# Reading a nanobody's interface with a dirigent protein

The target is a dirigent protein from Lamiales: MSNATNQSPKAVENWMENLKQSKPKVTKLHFYYHNSRNPEMNLSAVQVASAPVFSAQPPYFGVLTITDDPLTAGPEISSKRVGYAQGFYATSSLEEVSMLMGVTFVFTDGECNGSTLAVLGRNPIEERYRELPIVGGTGVFRLARGIVTLQTYFFNFTMALAIVEMNVVALHY

The starting binder is a 115-residue nanobody: QLQLVESGGGLVQAGGSMRLSCAASRNDGILTLGWHRQAPGKQRELVAKIWEFGTFYADSVKGRFTISRDNTKNTVYLQMNSLKVEDTAVYYCAAFDVSEGPTYWGQGTQVTVSS

In silico complex, binder last:
Amino acid sequence: MSNATNQSPKAVENWMENLKQSKPKVTKLHFYYHNSRNPEMNLSAVQVASAPVFSAQPPYFGVLTITDDPLTAGPEISSKRVGYAQGFYATSSLEEVSMLMGVTFVFTDGECNGSTLAVLGRNPIEERYRELPIVGGTGVFRLARGIVTLQTYFFNFTMALAIVEMNVVALHY
Amino acid sequence: QLQLVESGGGLVQAGGSMRLSCAASRNDGILTLGWHRQAPGKQRELVAKIWEFGTFYADSVKGRFTISRDNTKNTVYLQMNSLKVEDTAVYYCAAFDVSEGPTYWGQGTQVTVSS
Repeated sequence: MSNATNQSPKAVENWMENLKQSKPKVTKLHFYYHNSRNPEMNLSAVQVASAPVFSAQPPYFGVLTITDDPLTAGPEISSKRVGYAQGFYATSSLEEVSMLMGVTFVFTDGECNGSTLAVLGRNPIEERYRELPIVGGTGVFRLARGIVTLQTYFFNFTMALAIVEMNVVALHY
Repeated sequence: QLQLVESGGGLVQAGGSMRLSCAASRNDGILTLGWHRQAPGKQRELVAKIWEFGTFYADSVKGRFTISRDNTKNTVYLQMNSLKVEDTAVYYCAAFDVSEGPTYWGQGTQVTVSS
């Protein structure tokens, strides 16, 4: 008996033993990621560290932000909630506008409810499309690999708000 | 349509200071703002760039130039201290806009550093 949502050690072992009889499948997801550092605009992210500020110059490197960012079906924050992206991003390049992004997509709706995808990769935000690898998952996404394609949908510096369109292609069992 | 308007250039003696300003016509969609410069007979080069979480500087200006952005205005500044004759160039404001794609350029402002 295999139960992809049952996390007990026995259920996990049974699931793995039955893997030989499973065919790989591809799941495609599409959603909008909302990152707000503004307390007046659905605050979802907080900067927790920055490069040393020991001169007249501002920090240039080493900014770390923790996130619990909503995922929605449409670009509006009021559209259907499909989950959350929980994790961090950090400035990671001395020469380019780029960050290391490490998030878990936690799904709260539909057939993927209670399942997760783990994403860890380089996000060069001055590119129209950026791909980040899916490095694993839980629940229905056990042993997932894949690609998340990111495209900035909206950004406003004064509002401290970014909305990123995300297209997921996940290979799993 | 995005517009970038530079100001603040002019003549200054070596060792002196100068501040450039660049006003953007809108705030939405601008991920980065920065400054490039082009000296006579040379290629345009990055001087400084600012985004929400940090800044970048060319090695030749580190410790002397400071880029900053006014969060309530669509304006970026370049504070240039300890100026050298080799800083003489036309300085261009530049923006990366998510909807327009490639870098958008201002018209440039002349900075001349005399010995």

Residues are numbered sequentially along each chain, not by an antibody scheme. All structures here are models, and the effects on binding are computed from them rather than measured.

The site on the target combines strand residues, including Y89, T91, M99 and T152 through N156, with loops bearing R37, Y60, V97 and the acidic pair E126 and E127. Each variant makes one change to the incumbent, the best design so far.

## CDR3 and CDR2 against the target's loops and strands

We begin with F to R at position 96 in CDR3, where the phenylalanine rests against target E126. This change is expected to lower affinity, so the starting design stays. The model cannot place the variant reliably, which leaves no contacts to explain the result.

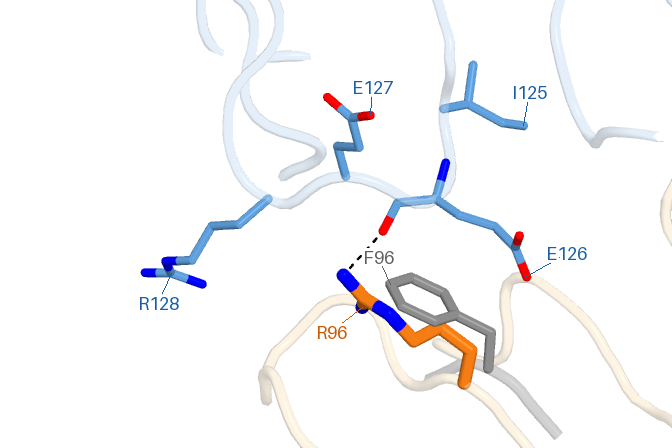
F to R at position 96, with the old side chain in gray, the new one in orange and target I125, E126, E127 and R128 in blue. The close-ups each come from a single predicted structure, whose polar contacts are dashed; the discussion ignores those that don't recur across predictions.

Next comes E to I at position 52 in CDR2, whose glutamate forms a salt bridge with target R37 and touches target F157. In terms of predicted binding, this is a step backward from the incumbent. No dependable pose emerges, but isoleucine cannot pair with a positive charge, so the salt bridge is the likely loss.

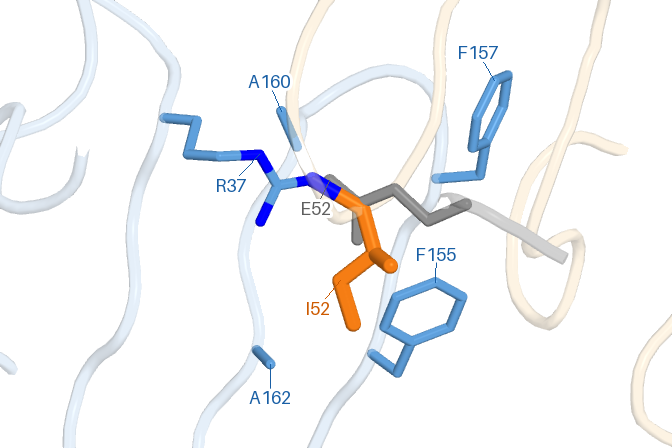
E to I at position 52, shown with target R37, F155 and F157.

S to V at position 99 alters a CDR3 serine that has no lasting contact with the target. This variant is predicted to bind better and becomes the incumbent. V99 lies against target F154, binder V98 picks up target I125 and F155, and binder Y57 reaches target P58, although binder T32 loses its hydrogen bond to target E126. A nonpolar side chain probably suits this aromatic stretch better than a hydroxyl does.

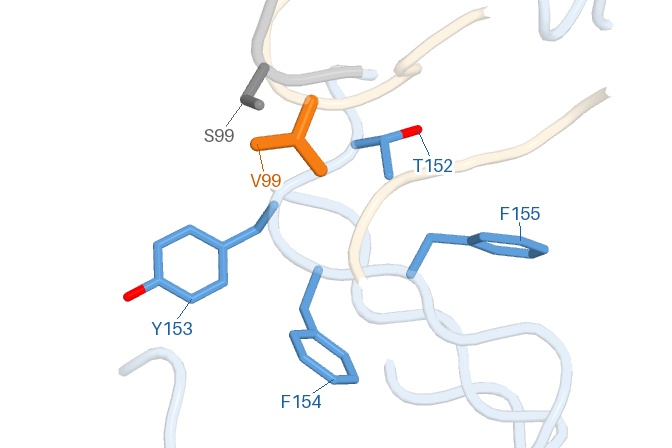
S to V at position 99, shown with target T152 through F155.

G to M at position 54 adds a side chain where CDR2 only grazes target Y60. With this change, the modelled complex weakens sharply, and glycine stays. The variant has no trustworthy pose. Glycine needs little room and permits unusual backbone angles, and either property could matter here.

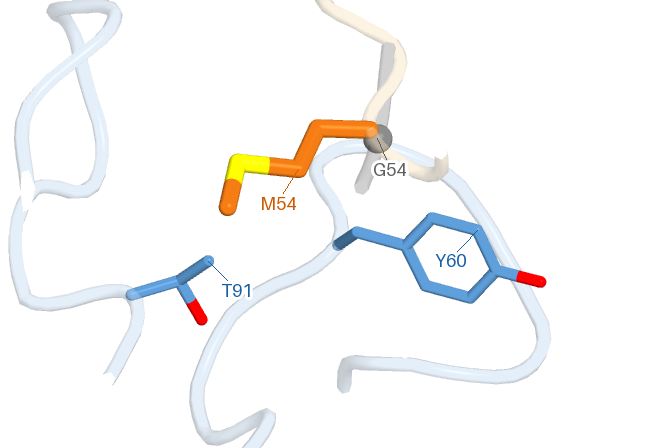
G to M at position 54, laid onto the incumbent's pose with target Y60 and T91.

P to K at position 102 replaces a CDR3 proline that makes no consistent target contact. The change appears beneficial to predicted binding and is carried forward alongside V99. Lysine makes no steady contact either, but binder N27 gains a hydrogen bond to target N156, binder T32 regains its bond to target E126, and binder F96 touches target E127. The benefit may be indirect, through a freer loop or a charge that complements the acidic site.

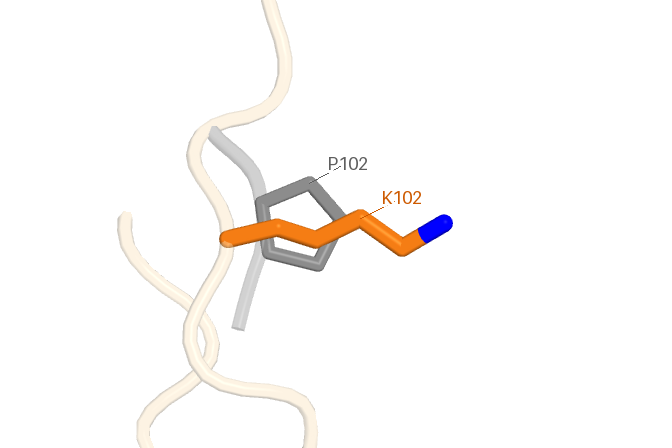
P to K at position 102, with no target residue near enough to draw.

## CDR1 and the aromatic face of CDR2

D to L at position 28 replaces a CDR1 aspartate that hydrogen-bonds to target N156. The computation predicts much weaker binding, and the incumbent stands. The variant's placement is uncertain, but leucine's side chain cannot form hydrogen bonds and plausibly makes a poor neighbor for an asparagine.

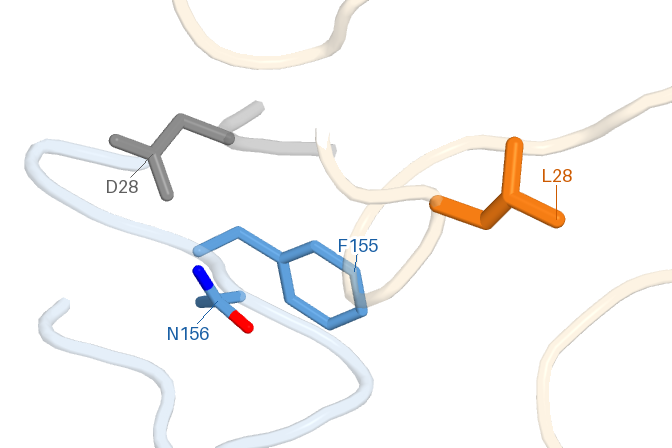
D to L at position 28, laid onto the incumbent's pose with target F155 and N156.

F to N at position 53 swaps out a CDR2 ring that lies against target V63, T91 and M99. This change is expected to lower affinity and is set aside. Of those partners, asparagine keeps only V63, and binder N27, F96 and V98 also lose contacts. A small amide probably cannot cover this largely nonpolar patch as the ring does.

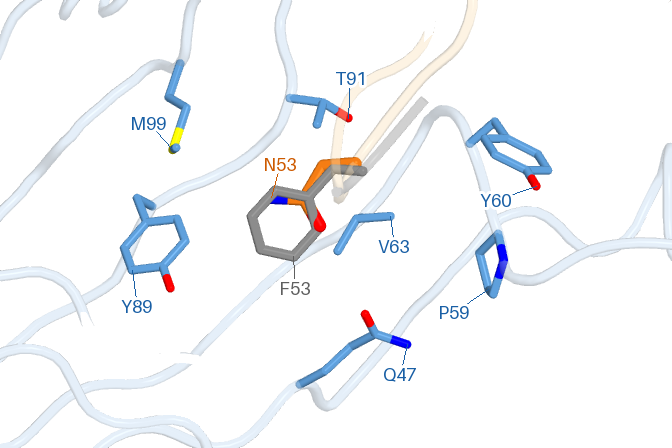
F to N at position 53, shown with target residues including V63, Y89, T91 and M99.

T to Y at position 32 enlarges a CDR1 residue that touches target V97 and hydrogen-bonds to target E126. For predicted binding, this is a large step backward. Tyrosine still bonds to E126, but binder K49 loses its salt bridge to that glutamate, and binder F56 comes away from target L94 and E96. The bulky ring seems to keep its own bond at its neighbors' expense.

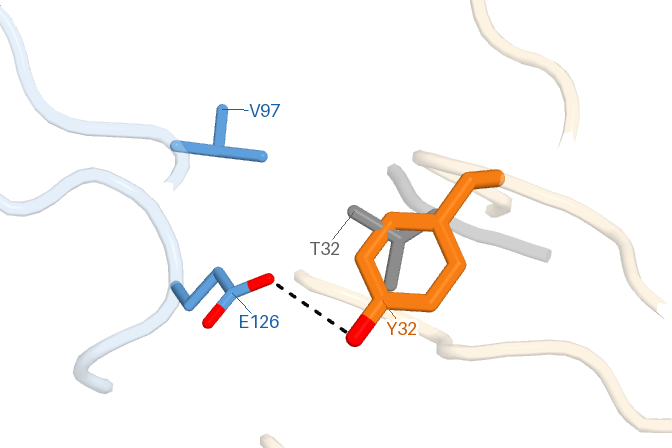
T to Y at position 32, shown with target V97 and E126.

Next door, L to W at position 31 replaces a leucine nestled among target I125, E126 and F155. This variant is predicted to bind far worse, so leucine remains. The model settles on no clear arrangement; tryptophan may simply be too large for the space.

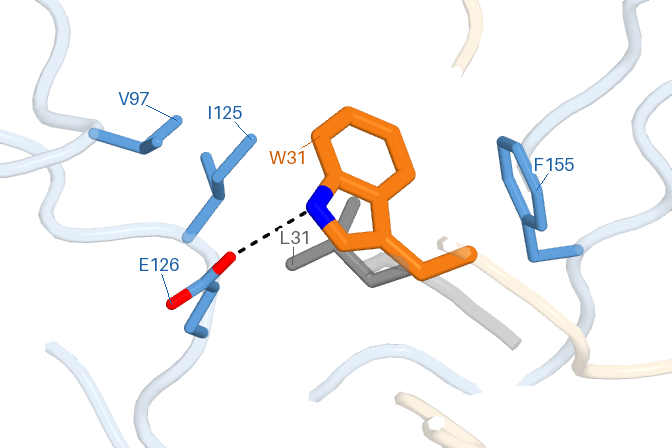
L to W at position 31, shown with target V97, I125, E126 and F155.

T to S at position 32 trims a methyl group from the threonine that meets target V97 and E126. The modelled complex holds about as well as before, and the incumbent is retained. Serine keeps the hydrogen bond but not the V97 contact, which binder L31 takes up, while binder F96 loses target E127. Together with the tyrosine variant, this suggests that a compact hydroxyl side chain is what suits the position.

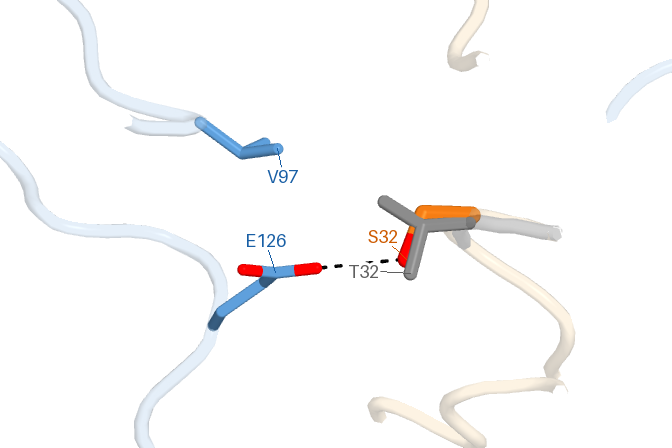
T to S at position 32, shown with target V97 and E126.

## Around target E126 and Y60

F to Y at position 96 adds a hydroxyl to the ring lying against target E126 and E127. It appears inconsequential for predicted binding and is not adopted. Tyrosine touches E126 and hydrogen-bonds to its backbone, but bonds from binder N27 to target N156 and from binder T32 to target E126 disappear. The gain and losses may roughly cancel.

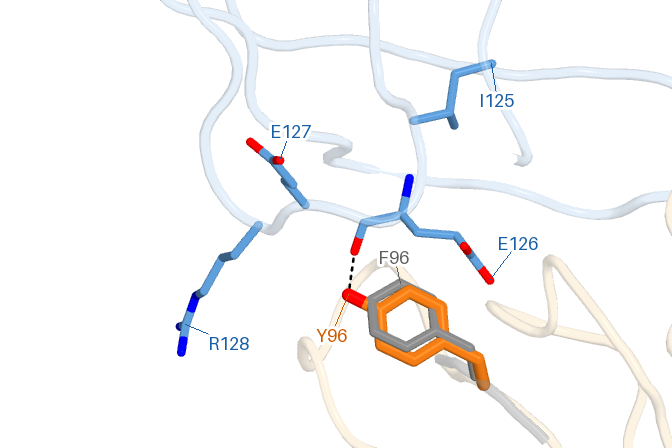
F to Y at position 96, shown with target I125 through R128.

G to N at position 54 puts a polar residue in place of the glycine that skims target Y60. Binding is computed to weaken greatly, so the change is dropped. Asparagine presses against Y60, while neighboring binder F53 leaves target V63, T91 and M99 for target F157. Since methionine also fares badly, crowding or altered loop shape is a likelier cause than polarity.

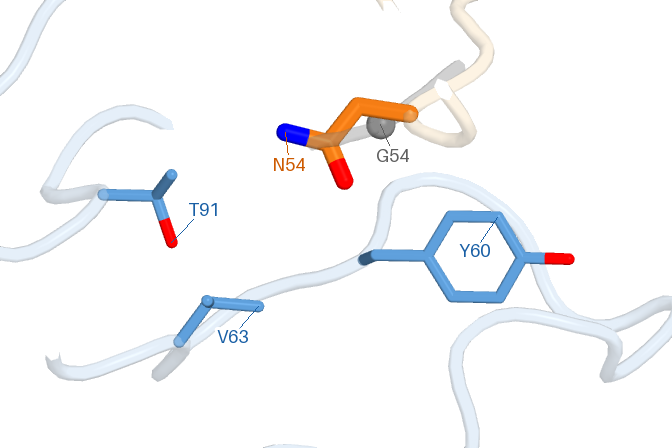
G to N at position 54, shown with target Y60, V63 and T91.

F to R at position 96 now returns in a binder carrying V99 and K102, where the phenylalanine touches target E126 and E127. Here the change is expected to raise affinity, and the variant becomes the incumbent. Arginine lies along E126 and hydrogen-bonds to its backbone. Binder I50 and T55 reach target P59, and binder V98 trades target I125 for E126.

Positive charge plausibly suits this acidic loop, though arginine shows no salt bridge. The same change ranks worse in the starting design, so its value may depend on how the rest of CDR3 positions it.

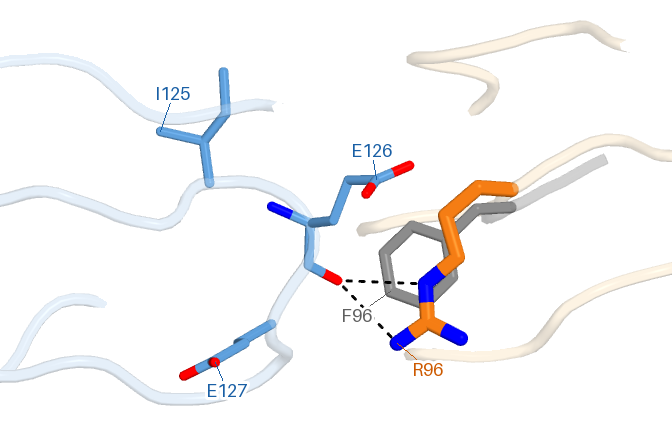
F to R at position 96, shown with target I125, E126 and E127.

## Along the target strand from T152 to F155

V to N at position 98 makes a CDR3 residue polar where it contacts target E126 and T152. In predicted binding, this falls far behind the incumbent. With no reliable pose, the reason is tentative: burying an amide is costly unless it finds hydrogen-bond partners.

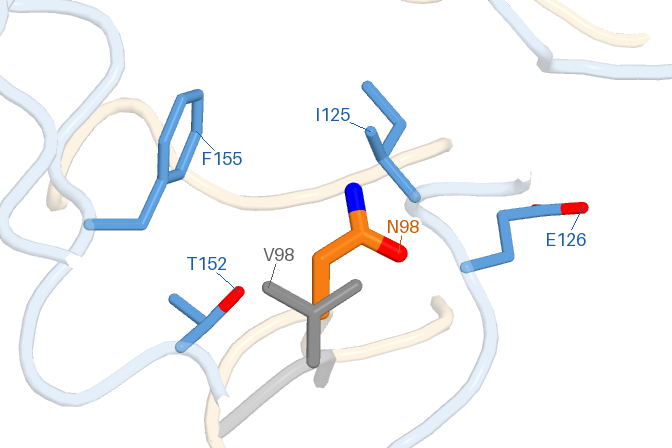
V to N at position 98, laid onto the incumbent's pose with target I125, E126, T152 and F155.

G to Y at position 29 adds a ring to a CDR1 residue whose backbone hydrogen-bonds to that of target F155. This variant is predicted to bind worse, and glycine stays. The backbone bond survives and tyrosine touches target F154, while binder V99 shifts from target Y153 to T152. These contacts do not clearly explain the decline.

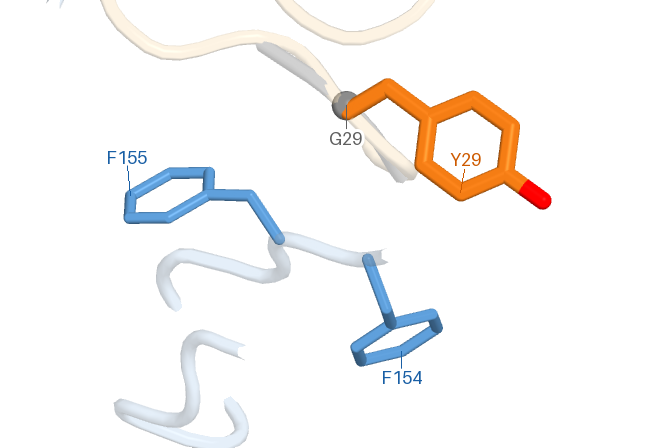
G to Y at position 29, shown with target F154 and F155.

## The whole interface

The best design carries S to V at position 99, P to K at position 102 and F to R at position 96, and it is predicted to bind far better than the start.

Its sequence is: QLQLVESGGGLVQAGGSMRLSCAASRNDGILTLGWHRQAPGKQRELVAKIWEFGTFYADSVKGRFTISRDNTKNTVYLQMNSLKVEDTAVYYCAARDVVEGKTYWGQGTQVTVSS

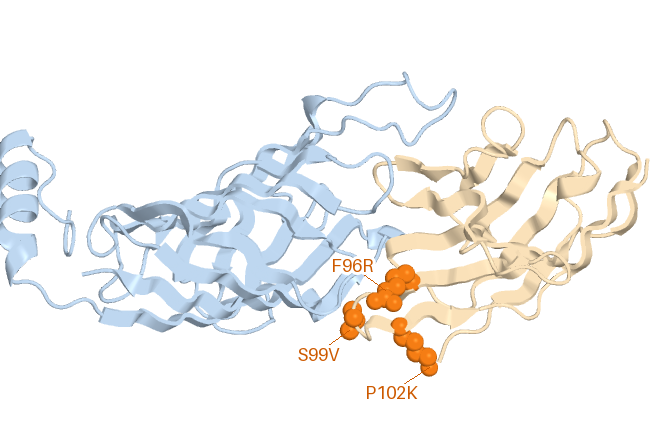
The final complex, with the target in pale blue, the binder in pale orange and side chains that differ from the start as orange spheres.

In the binder's CDR3, the predictions favor compact nonpolar side chains at 98 and 99, against target T152 through F154. They prefer lysine to proline at 102 and, with V99 and K102 present, arginine at 96 beside target E126.

In CDR1, they favor aspartate at 28 for target N156, glycine at 29 against the target strand, leucine at 31, and a small hydroxyl side chain at 32 for target E126.

In CDR2, they favor glutamate at 52 opposite target R37, phenylalanine at 53 over target V63 and M99, and glycine at 54. Binder K49, W51 and F56 also carry the modelled interface, though no variant tests them.

The predictions argue against added bulk at binder positions 29, 31, 32 and 54, against nonpolar replacements for the acids at 28 and 52, and against small polar side chains at 53 and 98.